The target is a SUKH-3 domain-containing protein from Roseimicrobium.

Target sequence: MRQRFSPELAYRLEKSGWFAGRATEEELNRVHFPMHPVGARFLTEFGGLTIGSHLFCNAYYVNESYGHHERLAVLSGLPNLLPVAVIWYWGEGSLWLDAAGHAYLSDDYELAYVGKTVEEALEVLILGKEIPPHYRRWEIPPAEIDGE

Starting minibinder sequence: SRDEIGFLLYRSARPLLRKRRRYPETRPSARRDARIFGSLLARFLRDGDEQALERMMDLLRRLAASSPDGDSAEDQADVEAVVAEVRALMRAAR

Here is the predicted structure of the unmutated complex.
Amino acid sequence: MRQRFSPELAYRLEKSGWFAGRATEEELNRVHFPMHPVGARFLTEFGGLTIGSHLFCNAYYVNESYGHHERLAVLSGLPNLLPVAVIWYWGEGSLWLDAAGHAYLSDDYELAYVGKTVEEALEVLILGKEIPPHYRRWEIPPAEIDGE
Amino acid sequence: SRDEIGFLLYRSARPLLRKRRRYPETRPSARRDARIFGSLLARFLRDGDEQALERMMDLLRRLAASSPDGDSAEDQADVEAVVAEVRALMRAAR
């Protein structure tokens, strides 16, 4: 039987307030757009947490990120791509899920596929694992990048 | 609430750090300051660390005062408005 999270990831999640079976609808109830079931599950499980020093899973950030959803949909052609967290890493970034639970990272310069599951995405975002270089990426047009 | 205060500071920091990434002379310090700000924000949101809150506001003021594109007076006024709003929210939470 495979553990859902690696031991190191589980430790980081637990240190941030996560526990197995965590479920709260507080942050989901504050989201101002129709969230898909996969994103709703993410927010129910991780909502309100600040994981590590850089992943912020609350409705203020999620609602702010939604302002970009149409641009990312046009850029990628992906249906139902919706934000679930903000990443303060090096400049602004955000975590997006599609309706199948595939995970994407968006920042100032690109949209990048980062995993087929939330678990894989958290390995990248929390533990710093490398995104395989052959994963799909979309470049954000220079006209949309501030000063470029 | 902490979440609201944290969001105001996050939103204030974004443009100040982003403009420094545009110029080679300020890019290295922008990376350092972004990392410091993120760590402080996480401590405030997670633990209610009021020293982290004060340090974030101090960092925003320093960034606004040294604006690389010559609009530091505007940036300073924006930051002071955010600081005043944060202070008001802290007092109202009592």

Every structure and binding effect that follows is computed, and however reasonable it looks, none has been measured.

## Mutant 1: E4D/R18A/A34E/S39Y

We begin on the binder's first helix, where E4 rests against target Y60 and R18 forms salt bridges with target D108 and D146. On its second helix, A34 lies against target W90 and makes a backbone hydrogen bond to W88, while S39 only grazes target S53.

The mutant is predicted to bind much worse than the starting design, which stays as the current lead, our best so far. No reliable pose emerges, so we cannot inspect new contacts. Removing R18's charge and crowding a glutamate between tryptophans are both plausible costs.

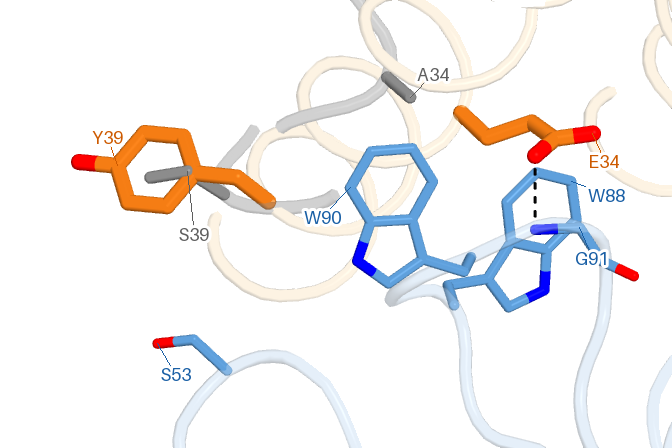
A34E and S39Y near target S53, W88 and W90, with old side chains in gray, new ones in orange and target residues in blue. In every panel, a dashed line is a polar contact in that particular model; the text counts only contacts that most of the models share.

## Mutant 2: D3E/F7Y/R21L/L41N

Binder D3 touches target Y60, close to the like charge of E27, and F7 sits against target Y60, Y61 and E64. R21 meets target W90 and pairs with D108, while L41 contacts target F56.

The calculation strongly disfavors this combination, and leaves its placement uncertain. Leucine cannot keep R21's salt bridge, and asparagine offers F56 less nonpolar surface, so either might contribute.

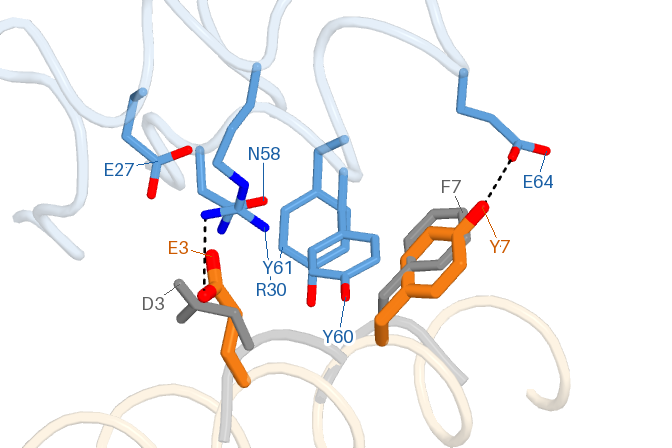
D3E and F7Y beside target E27, Y60, Y61 and E64.

## Mutant 3: F7W/R14N

Now the ring at binder position 7, facing target Y60, Y61 and E64, grows larger. R14, which lies against target W88 and forms salt bridges with E64 and E92, becomes short and neutral.

Together these mutations are expected to reduce affinity. Without a trustworthy pose, we cannot say whether the added bulk, the lost charge or their combination matters in this background.

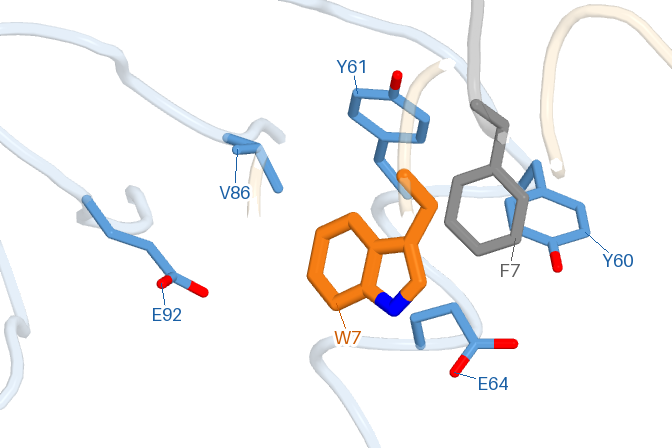
F7W among target Y60, Y61, E64, V86 and E92.

## Mutant 4: D3P/P15K

Here the first helix gains one proline and loses another. Binder D3 is the acid beside target Y60 and E27, and P15 has no lasting contact with the target.

The pair is predicted to bind worse than the current lead. The complex is not modelled with confidence, and the original contacts do not explain the decline.

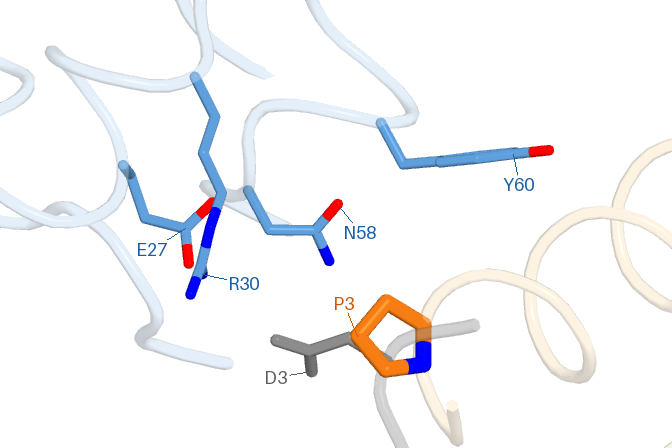
D3P near target E27, R30, N58 and Y60.

## Mutant 5: D3E/F37M

Binder D3, next to target Y60 and E27, lengthens to glutamate, and F37, which leans on target W88, becomes methionine.

This mutant is disfavored by the calculation, again with no dependable pose. Glutamate keeps the negative charge near E27, and methionine gives up a rigid ring against W88. The second change may matter, but it is not tested alone.

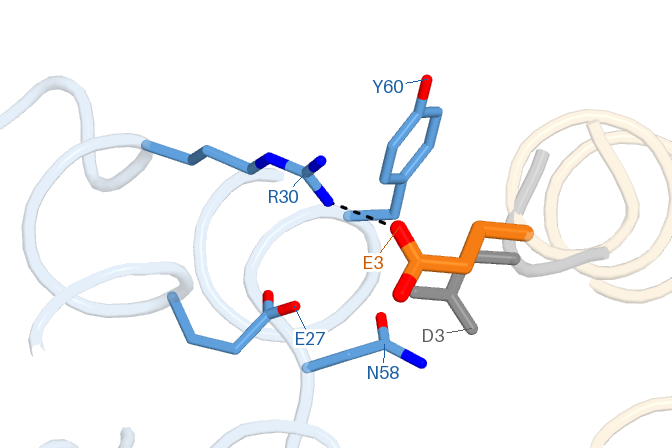
D3E near target E27, R30, N58 and Y60.

## Mutant 6: F7H/A34S/D47E/A73E

Two of these binder positions are at the interface: F7 against target Y60, Y61 and E64, and A34 against target W88 and W90. Neither D47 nor A73, on the fourth helix, holds a steady contact.

We expect a large reduction in affinity, and the binder finds no clear placement. Histidine and serine both put polar groups against aromatic surfaces, a possible reason, though the other mutations could affect the binder's own fold.

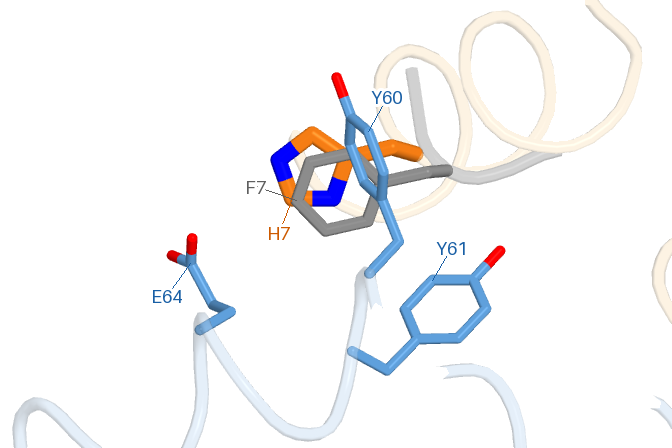
F7H facing target Y60, Y61 and E64.

## Mutant 7: E4F/R21E/A30V/R46L

Binder E4 touches target Y60, and R21 contacts target W90 and D108. On the second helix, A30 makes no steady contact, and R46 brushes target K15, S16, T50 and G52.

The prediction is for worse binding, with the geometry unresolved. Charge reversal is a natural suspect, since R21E would place an acid beside the acidic D108.

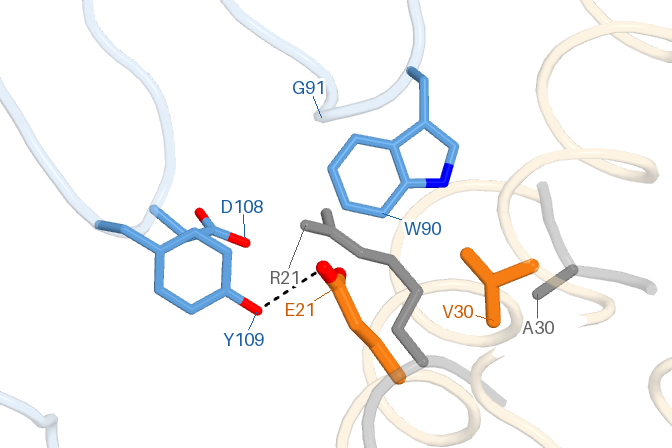
R21E and A30V near target W90, G91, D108 and Y109.

## Mutant 8: R18K/R21K/F37L/A42P

Binder R18 and R21, both paired with target D108, become lysines. F37, against target W88, and A42, against target S53, change as well.

The calculation disfavors this set by a wide margin and gives no credible pose. The lysines preserve charge, but a proline within the second helix removes a backbone hydrogen bond and could bend it. Leucine may also cover W88 less well.

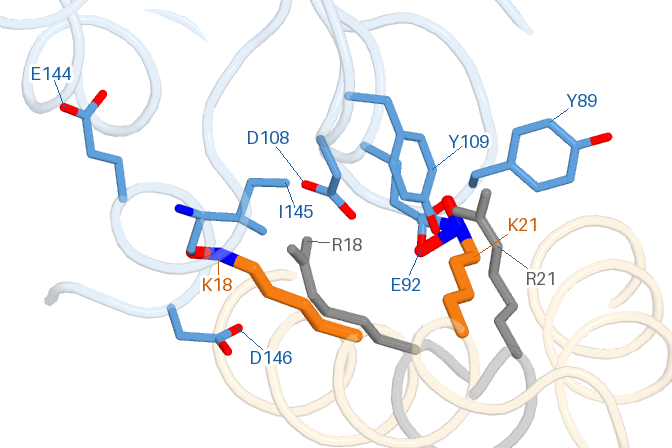
R18K and R21K near target E92, D108, Y109 and D146.

## Mutant 9: F7I/R27F

Binder F7 gives up its ring beside target Y60, Y61 and E64, while R27, which lies on target W90, acquires one.

This mutant is predicted to bind far worse, so the starting design remains the current lead. No pose is reliable enough to interpret. A branched isoleucine may fit the tyrosines less well than a flat ring, but we cannot separate that from R27F.

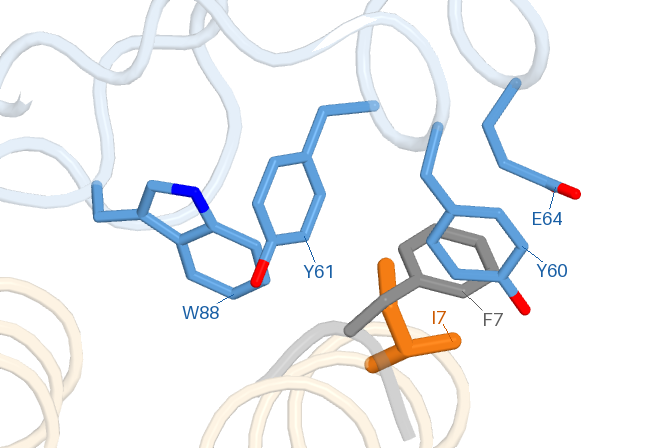
F7I near target Y60, Y61, E64 and W88.

## Mutant 10: Y10M/R14N

Binder Y10 sits against target Y61, V86 and W88. One turn along, R14 touches target W88 and pairs with E64 and E92.

These mutations are expected to enhance affinity greatly, and the mutant becomes the current lead. M10 keeps the tyrosine's partners and also reaches target E92. N14 exchanges the salt bridges for hydrogen bonds to target D108 and the backbone of E92. Nearby, binder D3 and F7 gain backbone hydrogen bonds with target Y61, and D3 now touches N58.

Flexible methionine may let the helix seat more comfortably. R14N also appeared in the disfavored mutant 3, so its effect must be read alongside its partner mutation.

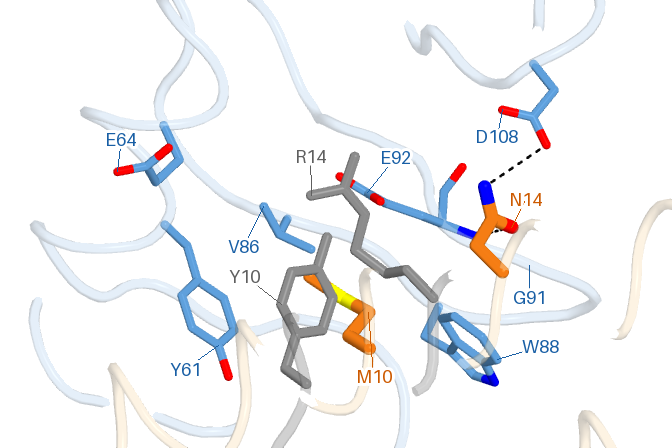
Y10M and R14N among target Y61, V86, W88, E92 and D108.

## Mutant 11: D3P/F7W

In the current lead, binder D3 contacts target N58, Y60 and Y61 and remains close to E27. F7 lies against target Y60, Y61 and E64.

The calculation favors this pair, and we carry both forward. P3 adds packing against target Y61 and has no charge to repel E27, while W7 extends to target E92. Binder R27 gains contact with target W90, although M10 and N14 lose packing against E92, and R18 against D108.

Proline is well tolerated at the start of a helix, and tryptophan offers a broader face to the tyrosines, so both could help. Each was part of a disfavored mutant earlier, which suggests that their surroundings matter.

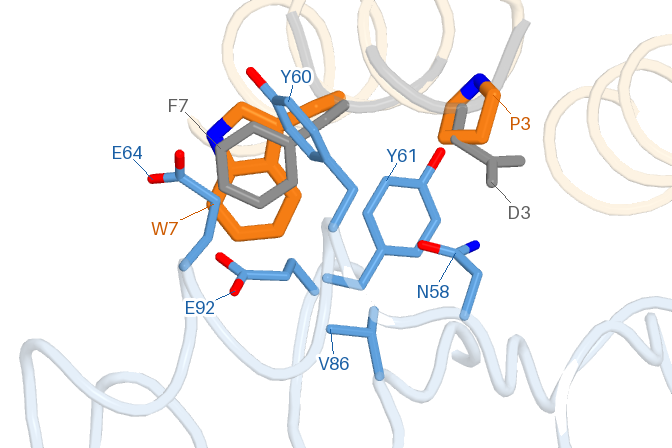
F7W and D3P beside target N58, Y60, Y61, E64 and E92.

## Mutant 12: R11K/P15K/L45N/R46Q

Binder R11 forms a salt bridge with target E92, and P15 still has no steady partner. L45 touches target F56 and Y61, and R46 hydrogen-bonds to the backbone of target T50 and G52.

The mutant is predicted to bind better and takes over as the current lead. K11 keeps the salt bridge, and K15 stays clear of the target. N45 still touches F56 and now hydrogen-bonds to Y61, while Q46 lies against T50 and retains the bond to its backbone. Binder N14 gains packing against target W88 and E92, and R18 against D108. The contacts of P3 with the target Y61 hydrogen-bond partner and of R27 with target W90 drop away.

The amides may suit this partly polar edge, and replacing proline may steady the first helix, but no single mutation can take the credit.

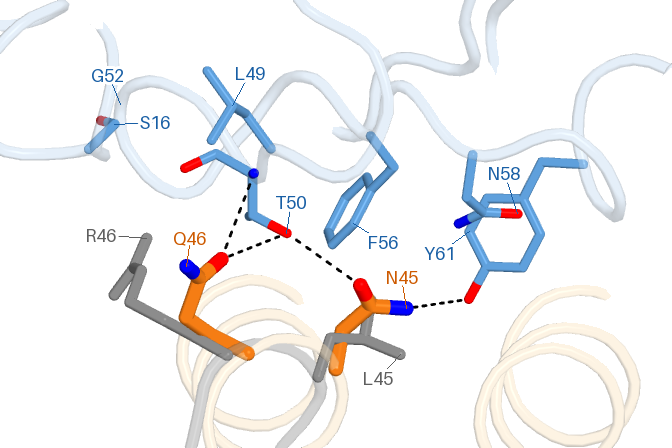
L45N and R46Q near target T50, G52, F56 and Y61.

## Mutant 13: R35F/G38A

Both positions are on the binder's second helix. R35 only skims target Y89, and G38 makes slight contact with target S53 and W88.

This pair is strongly disfavored by the calculation. F35 still hardly reaches Y89, while A38 now presses on W88. Binder A42 loses its contact with target F56, and R18 its packing against D108. Perhaps even a methyl group at position 38 pushes the helix away, although R35F is not ruled out.

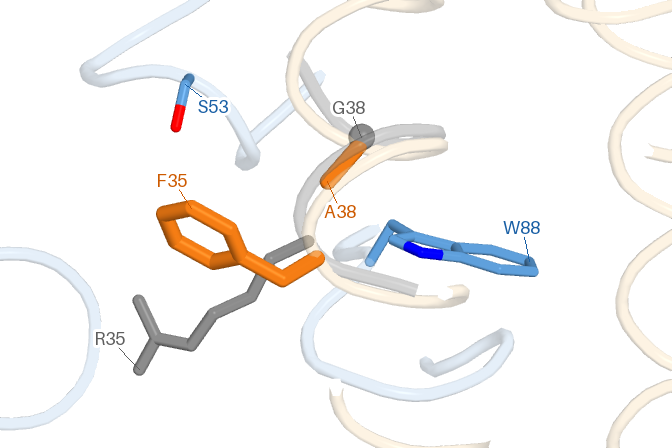
G38A and R35F near target S53 and W88.

## Mutant 14: E4S/M10F/A13Q/L17D

Binder E4 touches target Y60, and M10 contacts target Y61, V86, W88 and E92. A13 and L17 both rest on target W88.

Predicted affinity falls sharply, and the binder adopts a different pose. S4 has no steady contact, F10 lies against target W88 and Y89, and Q13 and D17 merely graze the target loop around Y89. The likely problem is that polar and charged groups replace the nonpolar cover over W88, possibly compounded by a rigid ring at position 10.

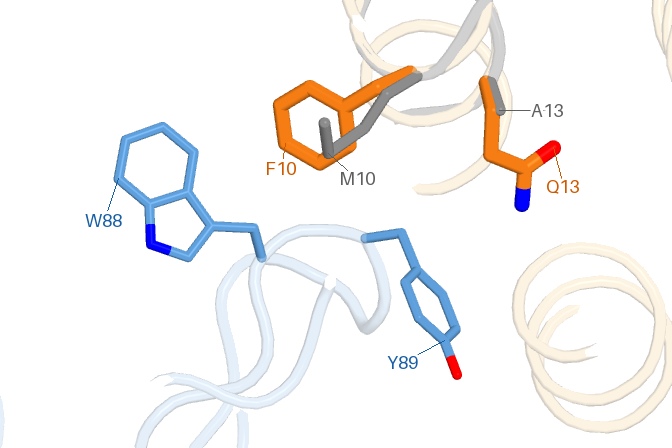
M10F and A13Q near target W88 and Y89, with the old binder superimposed on the new pose.

## Mutant 15: L17Q/F37H

Binder L17 and F37 both contact target W88, one from each interface helix.

The mutant is expected to bind much worse. Q17 scarcely touches W88, although H37 still lies against it, and binder A42 and N45 both lose contact with target F56. Making the surroundings of W88 more polar probably loosens the second helix too.

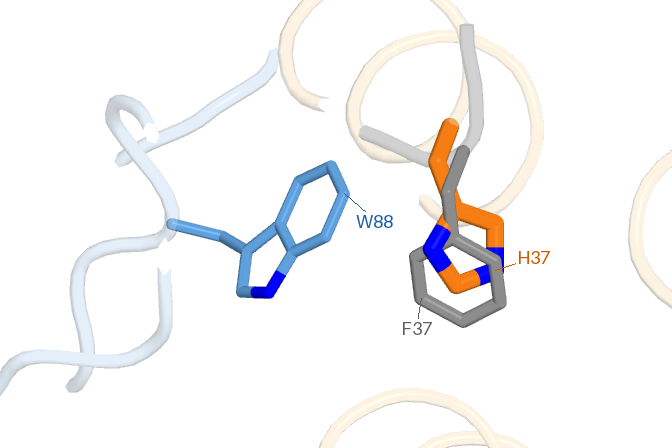
F37H against target W88.

## What the predictions favor

The best design overall is mutant 12, which carries D3P/F7W/Y10M/R11K/R14N/P15K/L45N/R46Q. It is predicted to bind far better than the start, with a confidently modelled interface.

Final sequence: SRPEIGWLLMKSANKLLRKRRRYPETRPSARRDARIFGSLLARFNQDGDEQALERMMDLLRRLAASSPDGDSAEDQADVEAVVAEVRALMRAAR

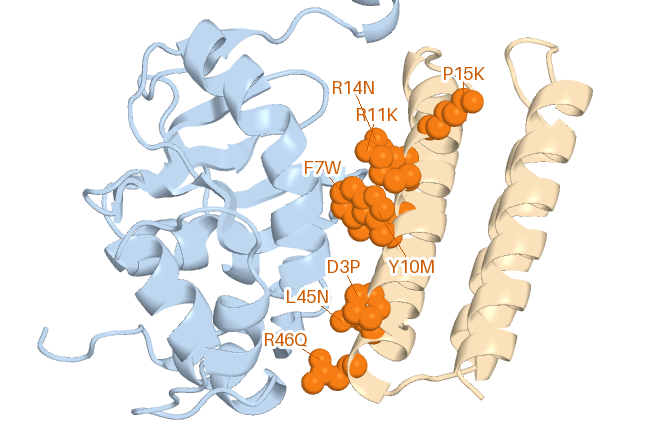
The whole final complex, with the target in pale blue, the binder in pale orange and side chains that differ from the start as orange spheres.

The predictions favor a nonpolar enclosure for target W88, built from binder M10, A13, L17 and F37, with a small A34 alongside and glycine at 38. Target Y60 and Y61 suit a broad aromatic residue at binder position 7 and an uncharged proline at 3, at least alongside M10 and N14. Target F56 is covered by binder L41, A42 and N45.

Around this core, the favored design answers target E92 and D108 with basic K11 and R18 and hydrogen bonds from N14. Binder R21 bonds to target Y109 and the W90 backbone, and the amides at 45 and 46 bond to target Y61 and T50.

Since mutations always came in groups, the warnings are inferences. The predictions argue against polar replacements at binder positions 13, 17 and 37, extra bulk at 34 or 38, proline inside the second helix, and removing or reversing the positive charges that face target D108.